How does a binder hold on to a surface where oily side chains sit among charged and polar ones? It has to cover methionine, leucine and tyrosine while leaving the neighboring arginine, glutamate and asparagine with partners or access to water. That is the problem posed by our target, a putative Fis-like DNA-binding protein from Pseudomonadota.

The target sequence: MTPTLDETATMIVDVPANVSSQSLRNSVRESLRQYFIRLEGQTPINLYEMVLAEVEQPMLEMVLQYTGQNQSKAAKILGISRGTLRKKMAQYDLFKRAND

Our starting binder, a 125-residue nanobody: QVQLVESGGGVVQTGDSLMLSCTVSGHSISNSIAGWFRQTPRKQREFVAAIVGARGSTIYGNSVKGRFTVSRDNAKNMVYLRMNSLKPEDTAVYFCAVPARLGPGYFFAEGYAYWGQGTQVTVSS

This is the structural model for those sequences.
């Protein structure tokens, strides 16, 4: 698996670079594009928190799944303290899933 | 086993005030989202108001801004909609709803997983 970064756009065929629409970054961008279109000019509140929750919750779920629900290993992978991880797990109600 | 029960609907006159209540069980609203929608027979559910996040920030649909106030009581796990200066156009079945998880979709009915059965509000001329 070889991640490729394209530092120049001047000489490269862009068709493979448009695969960036499949990246996490572009997925967030496209989701928000459709979201704003659908708002039809309404002004949202708490958007920062809500968008982060949409990304943060599945990230925590997948890392916890990867570690077999080992919170200490998950915290190390995530680069946060175990206390911070537990706080976020409480926020997203992930303890019920962890007890399963 | 999330359940929502609306109450407080009725028949009122143009210009009156009315307060709706929503009792939520099986789901904590204190750090979450609770929304109010309304529906007339031929239309999709219209966003009315929401109370969002731990700080209880509020947002309103354009047709009700300045007239309606959403609030909540975290200890009782209840959500309220105070409706002032009611108009015949406000006649509808009013629903409260909560999502399965936090997200920016609180303007849209499909962003909500759990719904009450609704309470009728009728505003006479």
């Amino acid at each position: 698996m070889t991640p490729t970064l394209d530092e120049t756009a001047t000489m490269i065929v862009d068709v493979p670079a448009n695969v960036s629409s499949q990246s996490l970054r572009n997925s967030v961008r496209e989701s928000l594009r459709q979201y704003f279109i659908r708002l039809e000019g309404q002004t949202p509140i708490n958007l920062y928190e809500m968008v982060l929750a949409e990304v943060e919750q599945p990230m925590l779920e997948m890392v916890l799944q990867y570690t077999g629900q080992n919170q200490s290993k998950a915290a190390k992978i995530l680069g946060i303290s175990r206390g911070t991880l537990r706080k976020k797990m409480a926020q997203y109600d992930l303890f019920k899933r962890a007890n399963d | 086993q999330v359940q929502l029960v609306e109450s407080g609907g009725g028949v009122v006159q143009t210009g009156d005030s009315l307060m709706l209540s929503c009792t939520v069980s099986g789901h904590s609203i204190s750090n979450s989202i609770a929304g109010w929608f309304r529906q007339t027979p031929r239309k999709q559910r219209e966003f009315v108001a929401a109370i969002v996040g731990a700080r209880g920030s509020t947002i309103y649909g354009n047709s009700v801004k300045g007239r309606f106030t959403v609030s909540r009581d975290n200890a009782k796990n209840m959500v309220y909609l105070r409706m002032n200066s009611l108009k015949p156009e406000d006649t509808a079945v009013y629903f409260c709803a909560v999502p399965a998880r936090l997200g920016p979709g609180y303007f849209f009915a499909e962003g909500y997983a759990y719904w009450g059965q609704g309470t009728q509000v009728t505003v006479s001329s």

Numbering runs sequentially along each chain, without an antibody scheme. Every structure and every effect on binding described here is a computed prediction, not a measurement.

At the start, the binder's CDR3 lies against the target's helical residues Y35, R38, L39, M50, A53 and E54, and reaches its loop at Q42, P44 and I45. CDR2 meets that loop at P44, I45 and N46, while CDR1 touches M50. Each variant is built on the current lead, the best design so far, and compared with it.

We begin with V52T, which ranks lower than the starting design. The binder's valine packs against the target's I45 and N46. Threonine keeps the shape but trades a methyl for a hydroxyl, which may be costly to bury. The variant has no reliable pose, so that remains an inference.

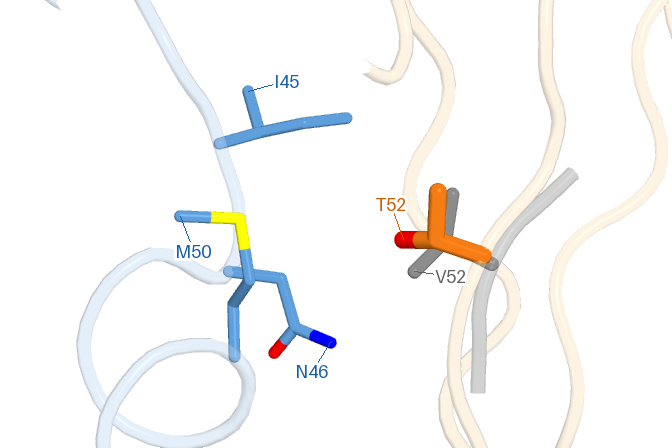
V52T near target residues I45, N46 and M50, with the old side chain gray, the new one orange and the target's residues blue. These views use one predicted model apiece and draw its polar contacts as dashes; the text counts only contacts that most of the models share.

P104A is predicted to diminish binding. This CDR3 proline rests against the target's Y35, M50 and E54, and its backbone hydrogen-bonds to Y35. The alanine variant cannot be placed with confidence; presumably it misses the ring's packing surface and its restraint on the loop.

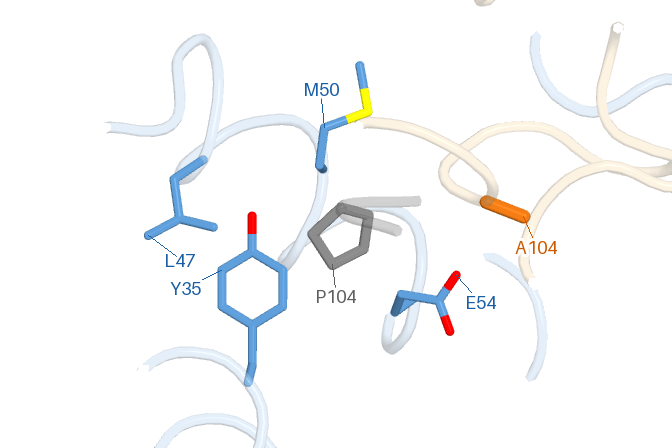
P104A, laid onto the earlier pose, with target residues Y35, L47, M50 and E54.

At the same position, P104S also ranks lower. Serine offers a hydroxyl near the target's Y35 and E54, but no dependable pose emerges. Like alanine, it probably leaves the backbone too free.

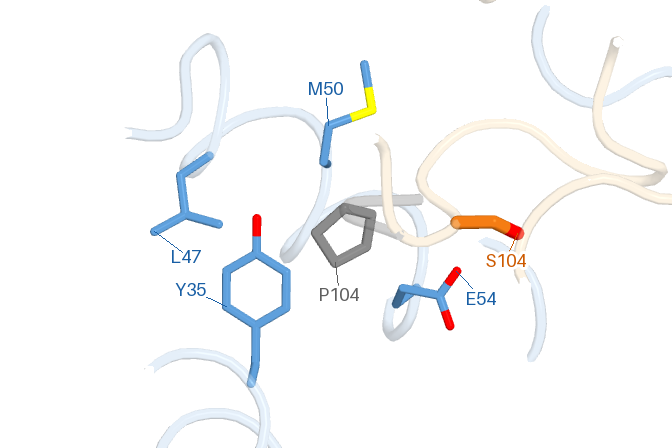
P104S, laid onto the earlier pose, beside the target's Y35, L47, M50 and E54.

I33L+S57G+F107P is predicted to be harmful. In the current lead, I33 contacts the target's M50, S57 grazes I45 and N46, and F107 covers L39, Q42 and P44. The variant reshapes one side chain, removes another and constrains CDR3. Its placement is uncertain, and we cannot blame any single mutation.

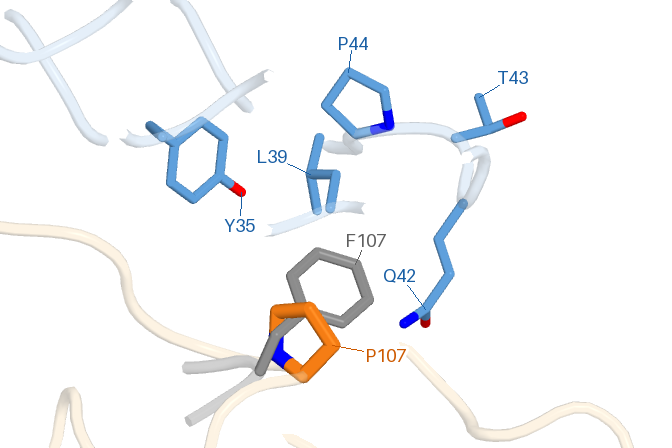
F107P with target residues Y35, L39, Q42, T43 and P44.

With P104H, predicted binding diminishes. Histidine brings a ring to proline's place against the target's Y35 and M50, yet the pose is unresolved. Three different replacements now fare worse, suggesting that proline's compact shape and backbone restraint are what matter.

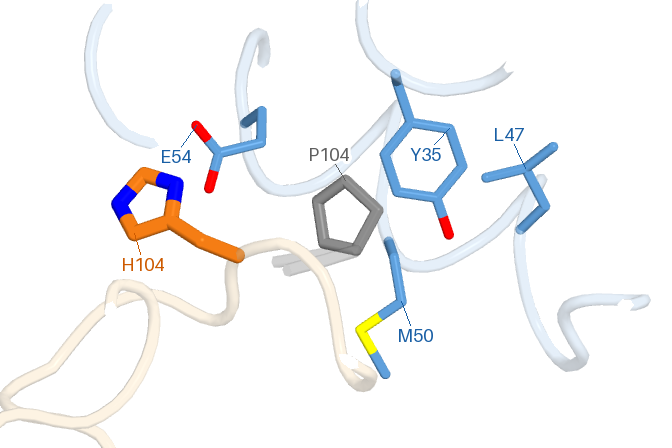
P104H, laid onto the earlier pose, among the target's Y35, L47, M50 and E54.

Next door, G103F ranks below the current lead. The glycine only brushes the target's M50 and E54, and the variant finds no convincing pose. There may be no room for a phenyl ring, or the loop may need glycine's unusual backbone angles.

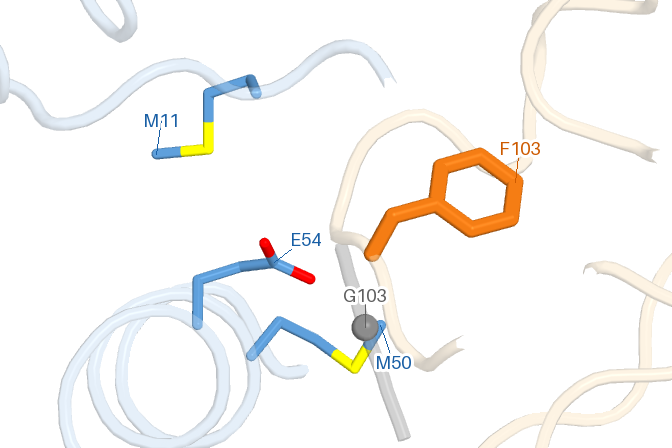
G103F with target residues M11, M50 and E54.

F108W is predicted to boost binding. Tryptophan packs on the same target residues as phenylalanine, Y35, R38 and L39, and elsewhere the binder's R101 gains contact with the target's Q57. The broader ring plausibly covers this patch better, including arginine's flat face and hydrocarbon stem. We carry W108 forward in the current lead.

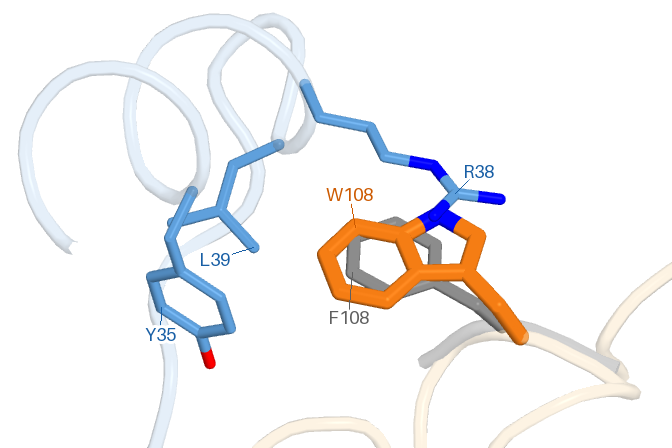
F108W against the target's Y35, R38 and L39.

G53H ranks far lower. This CDR2 glycine sits at the edge of contact with the target's N46, and with histidine the complex is no longer confidently modelled. A light contact need not mean spare room: the ring may crowd the target or distort CDR2.

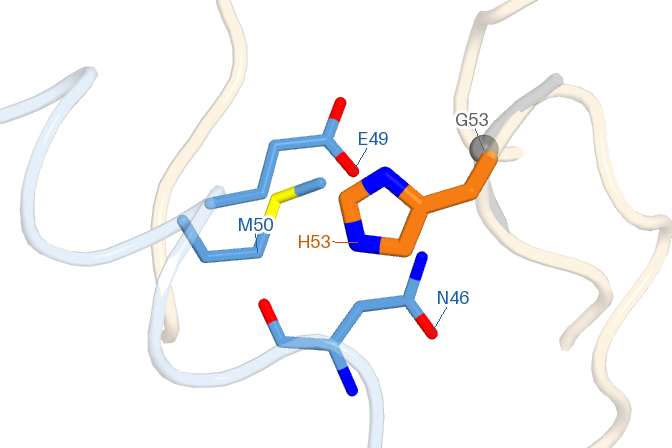
G53H, laid onto the earlier pose, near target residues N46, E49 and M50.

I59W is predicted to be very harmful. The binder's isoleucine packs on P44 and I45 in the target's loop. We have no trustworthy pose for tryptophan, but a large, rigid ring may simply not fit where a compact aliphatic group does.

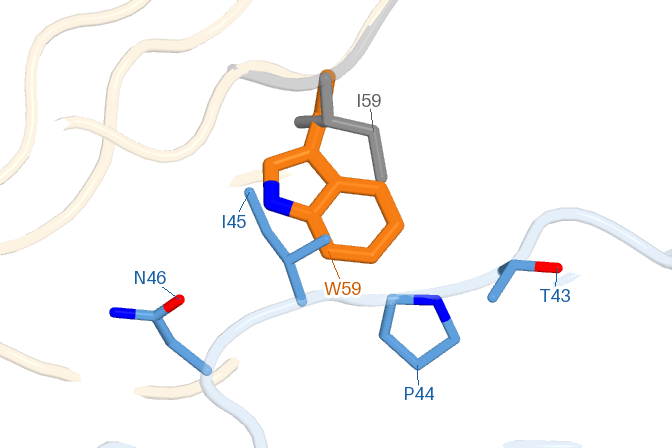
I59W, laid onto the earlier pose, with the target's T43, P44, I45 and N46.

For I33V+L102P+W108Y, the ranking falls sharply. Binder residues I33 and L102 both lean on the target's M50, while W108 covers Y35, R38 and L39. All three side chains shrink, and proline also restricts the backbone. Lost packing is a reasonable guess, though the pose is uncertain and the effects are inseparable.

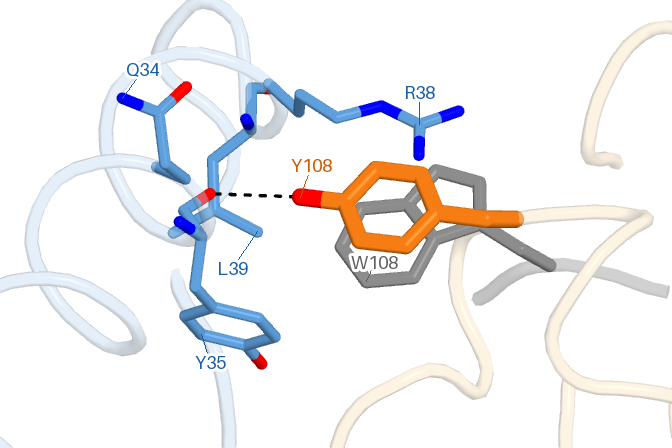
W108Y with target residues Q34, Y35, R38 and L39.

I59L+L102M+W108R is predicted to diminish binding greatly. The first two mutations alter nonpolar contacts with the target's P44 and I45, and with M50, respectively. The third swaps an aromatic ring for a positive charge beside the target's R38. Repulsion is plausible, but without a credible pose or separate tests we cannot assign the loss.

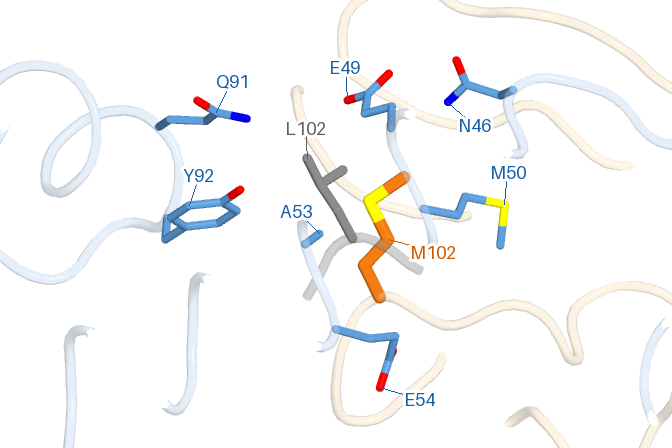
L102M with the target's N46, E49, M50, A53, E54, Q91 and Y92.

Back in CDR2, V52P ranks much lower. In the current lead, valine touches the target's I45, N46 and M50. Proline removes a backbone NH and may bend the strand, and the variant has no settled pose. Together with threonine, this suggests that both valine's shape and its nonpolar character count.

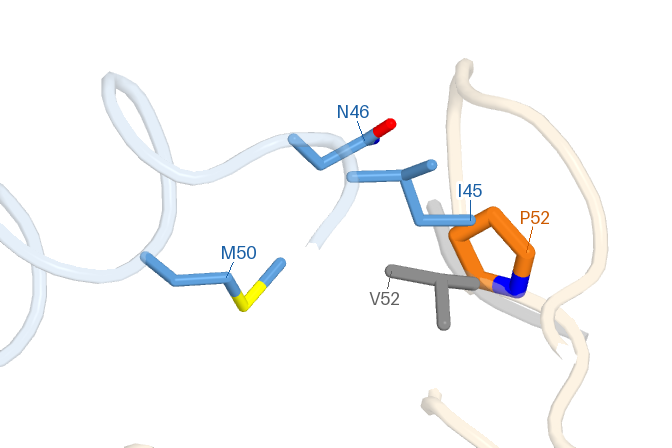
V52P, laid onto the earlier pose, beside target residues I45, N46 and M50.

G105I is predicted to do substantial harm. The binder's glycine makes only glancing contact with the target's Y35, and the isoleucine variant cannot be reliably positioned. Branching right beside the backbone may strain this part of CDR3.

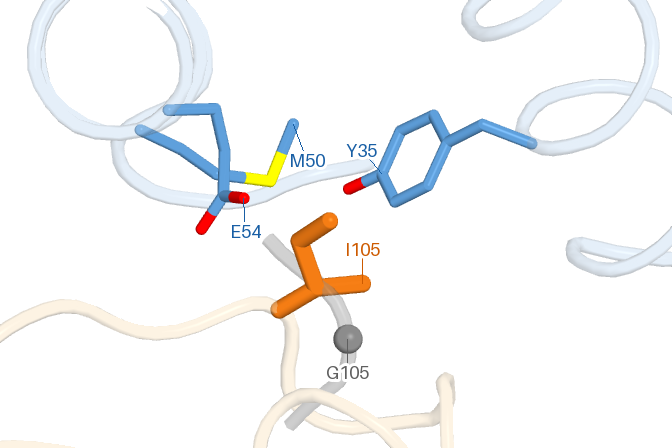
G105I with target residues Y35, M50 and E54.

G105Y ranks higher than the current lead. Where glycine hardly reaches the target's Y35, tyrosine packs against it. Size alone therefore cannot explain the isoleucine result; a flat ring, branching farther from the backbone, seems to suit this spot. Y105 joins W108 in the current lead.

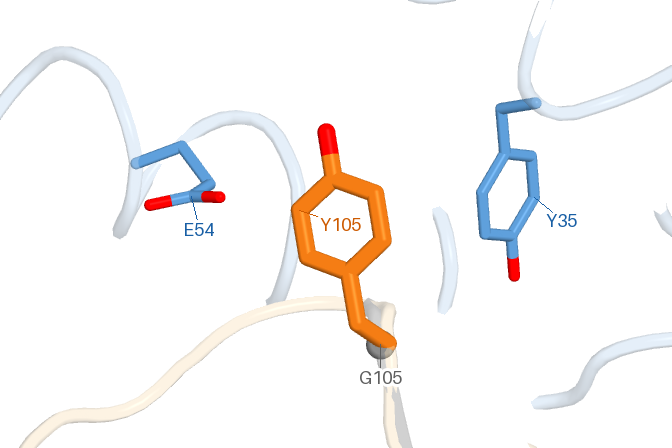
G105Y alongside the target's Y35 and E54.

F107L is predicted to be harmless, ranking about level. Leucine keeps phenylalanine's contact with the target's Q42 but gives up L39 and P44, and the binder's I59 also loses P44. The contacts do not explain why this costs so little. The current lead stays as it is.

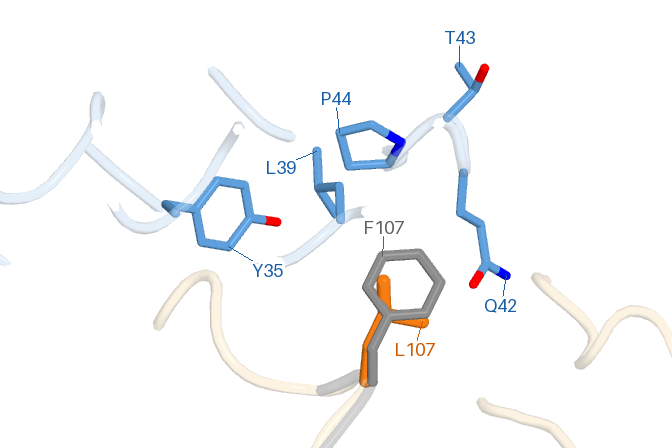
F107L with target residues Y35, L39, Q42, T43 and P44.

S57D+G103D+Y106Q ranks far below the current lead. There, S57 hydrogen-bonds to the target's N46, G103 skims M50 and E54, and Y106 both packs on I45 and hydrogen-bonds to its backbone. The variant yields no secure pose. An aspartate near the target's E54 could be repelled, and losing the tyrosine could loosen the hold on I45, but neither is tested alone.

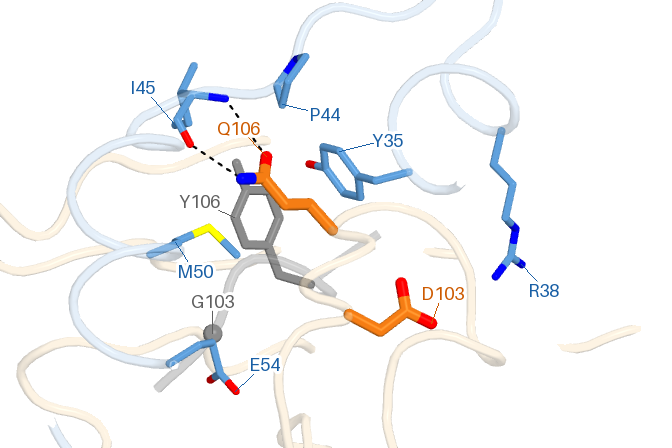
Y106Q and G103D with the target's Y35, R38, P44, I45, M50 and E54.

S57N+F107L+E110D is predicted to be helpful. Asparagine keeps the hydrogen bond to the target's N46, aspartate keeps the salt bridge with R38, and leucine again packs only on Q42. Since F107L alone changes little, the polar mutations may improve the geometry of existing bonds, though the contacts do not show how, and neither earns individual credit. All three are carried forward.

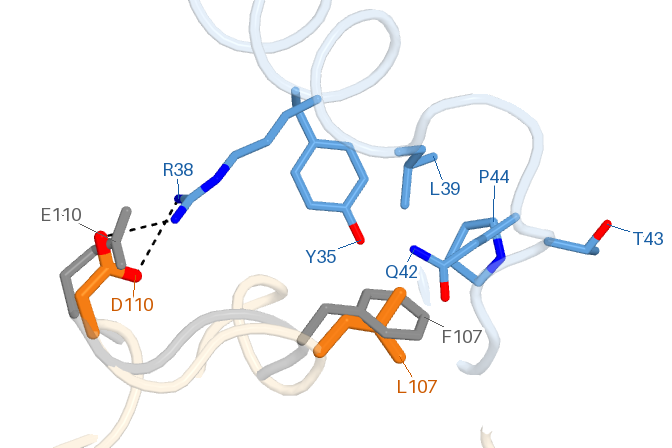
F107L and E110D with target residues Y35, R38, L39, Q42, T43 and P44.

That gives us the best design overall, S57N+G105Y+F107L+F108W+E110D relative to the start. It ranks far higher than the starting nanobody, and its predicted interface is moderately confident.

The final sequence: QVQLVESGGGVVQTGDSLMLSCTVSGHSISNSIAGWFRQTPRKQREFVAAIVGARGNTIYGNSVKGRFTVSRDNAKNMVYLRMNSLKPEDTAVYFCAVPARLGPYYLWADGYAYWGQGTQVTVSS

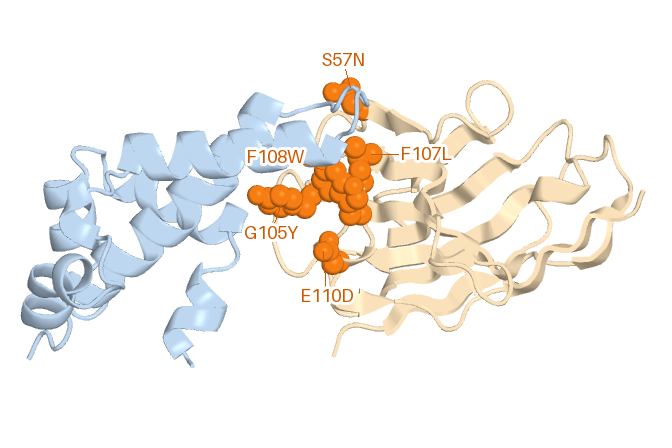
The whole final complex, with the target pale blue, the binder pale orange and the side chains that differ from the start as orange spheres.

So what does this target want? The predictions favor aromatic cover around its Y35, R38 and L39, supplied by the binder's W108 and Y105, with an acidic residue at binder position 110 to pair with R38. They favor proline at 104, set against the target's Y35, M50 and E54. Nonpolar I33 and L102 cover the target's M50 throughout the successive leads, though neither is varied alone.

Along the target's loop, the favored binder has compact nonpolar side chains at 52 and 59, a small hydrogen-bonding residue at 57 facing N46, and Y106 reaching the backbone of I45. Position 107 accepts leucine or phenylalanine. The binder's R101 packs on the target's Q57 but lies near the like-charged R97, a possible liability that remains untested.

The predictions argue against replacing P104, putting threonine or proline at 52, adding bulky rings at 53, 59 or 103, and placing isoleucine at 105. They favor extra bulk selectively, where an aromatic ring can lie against the target's Y35.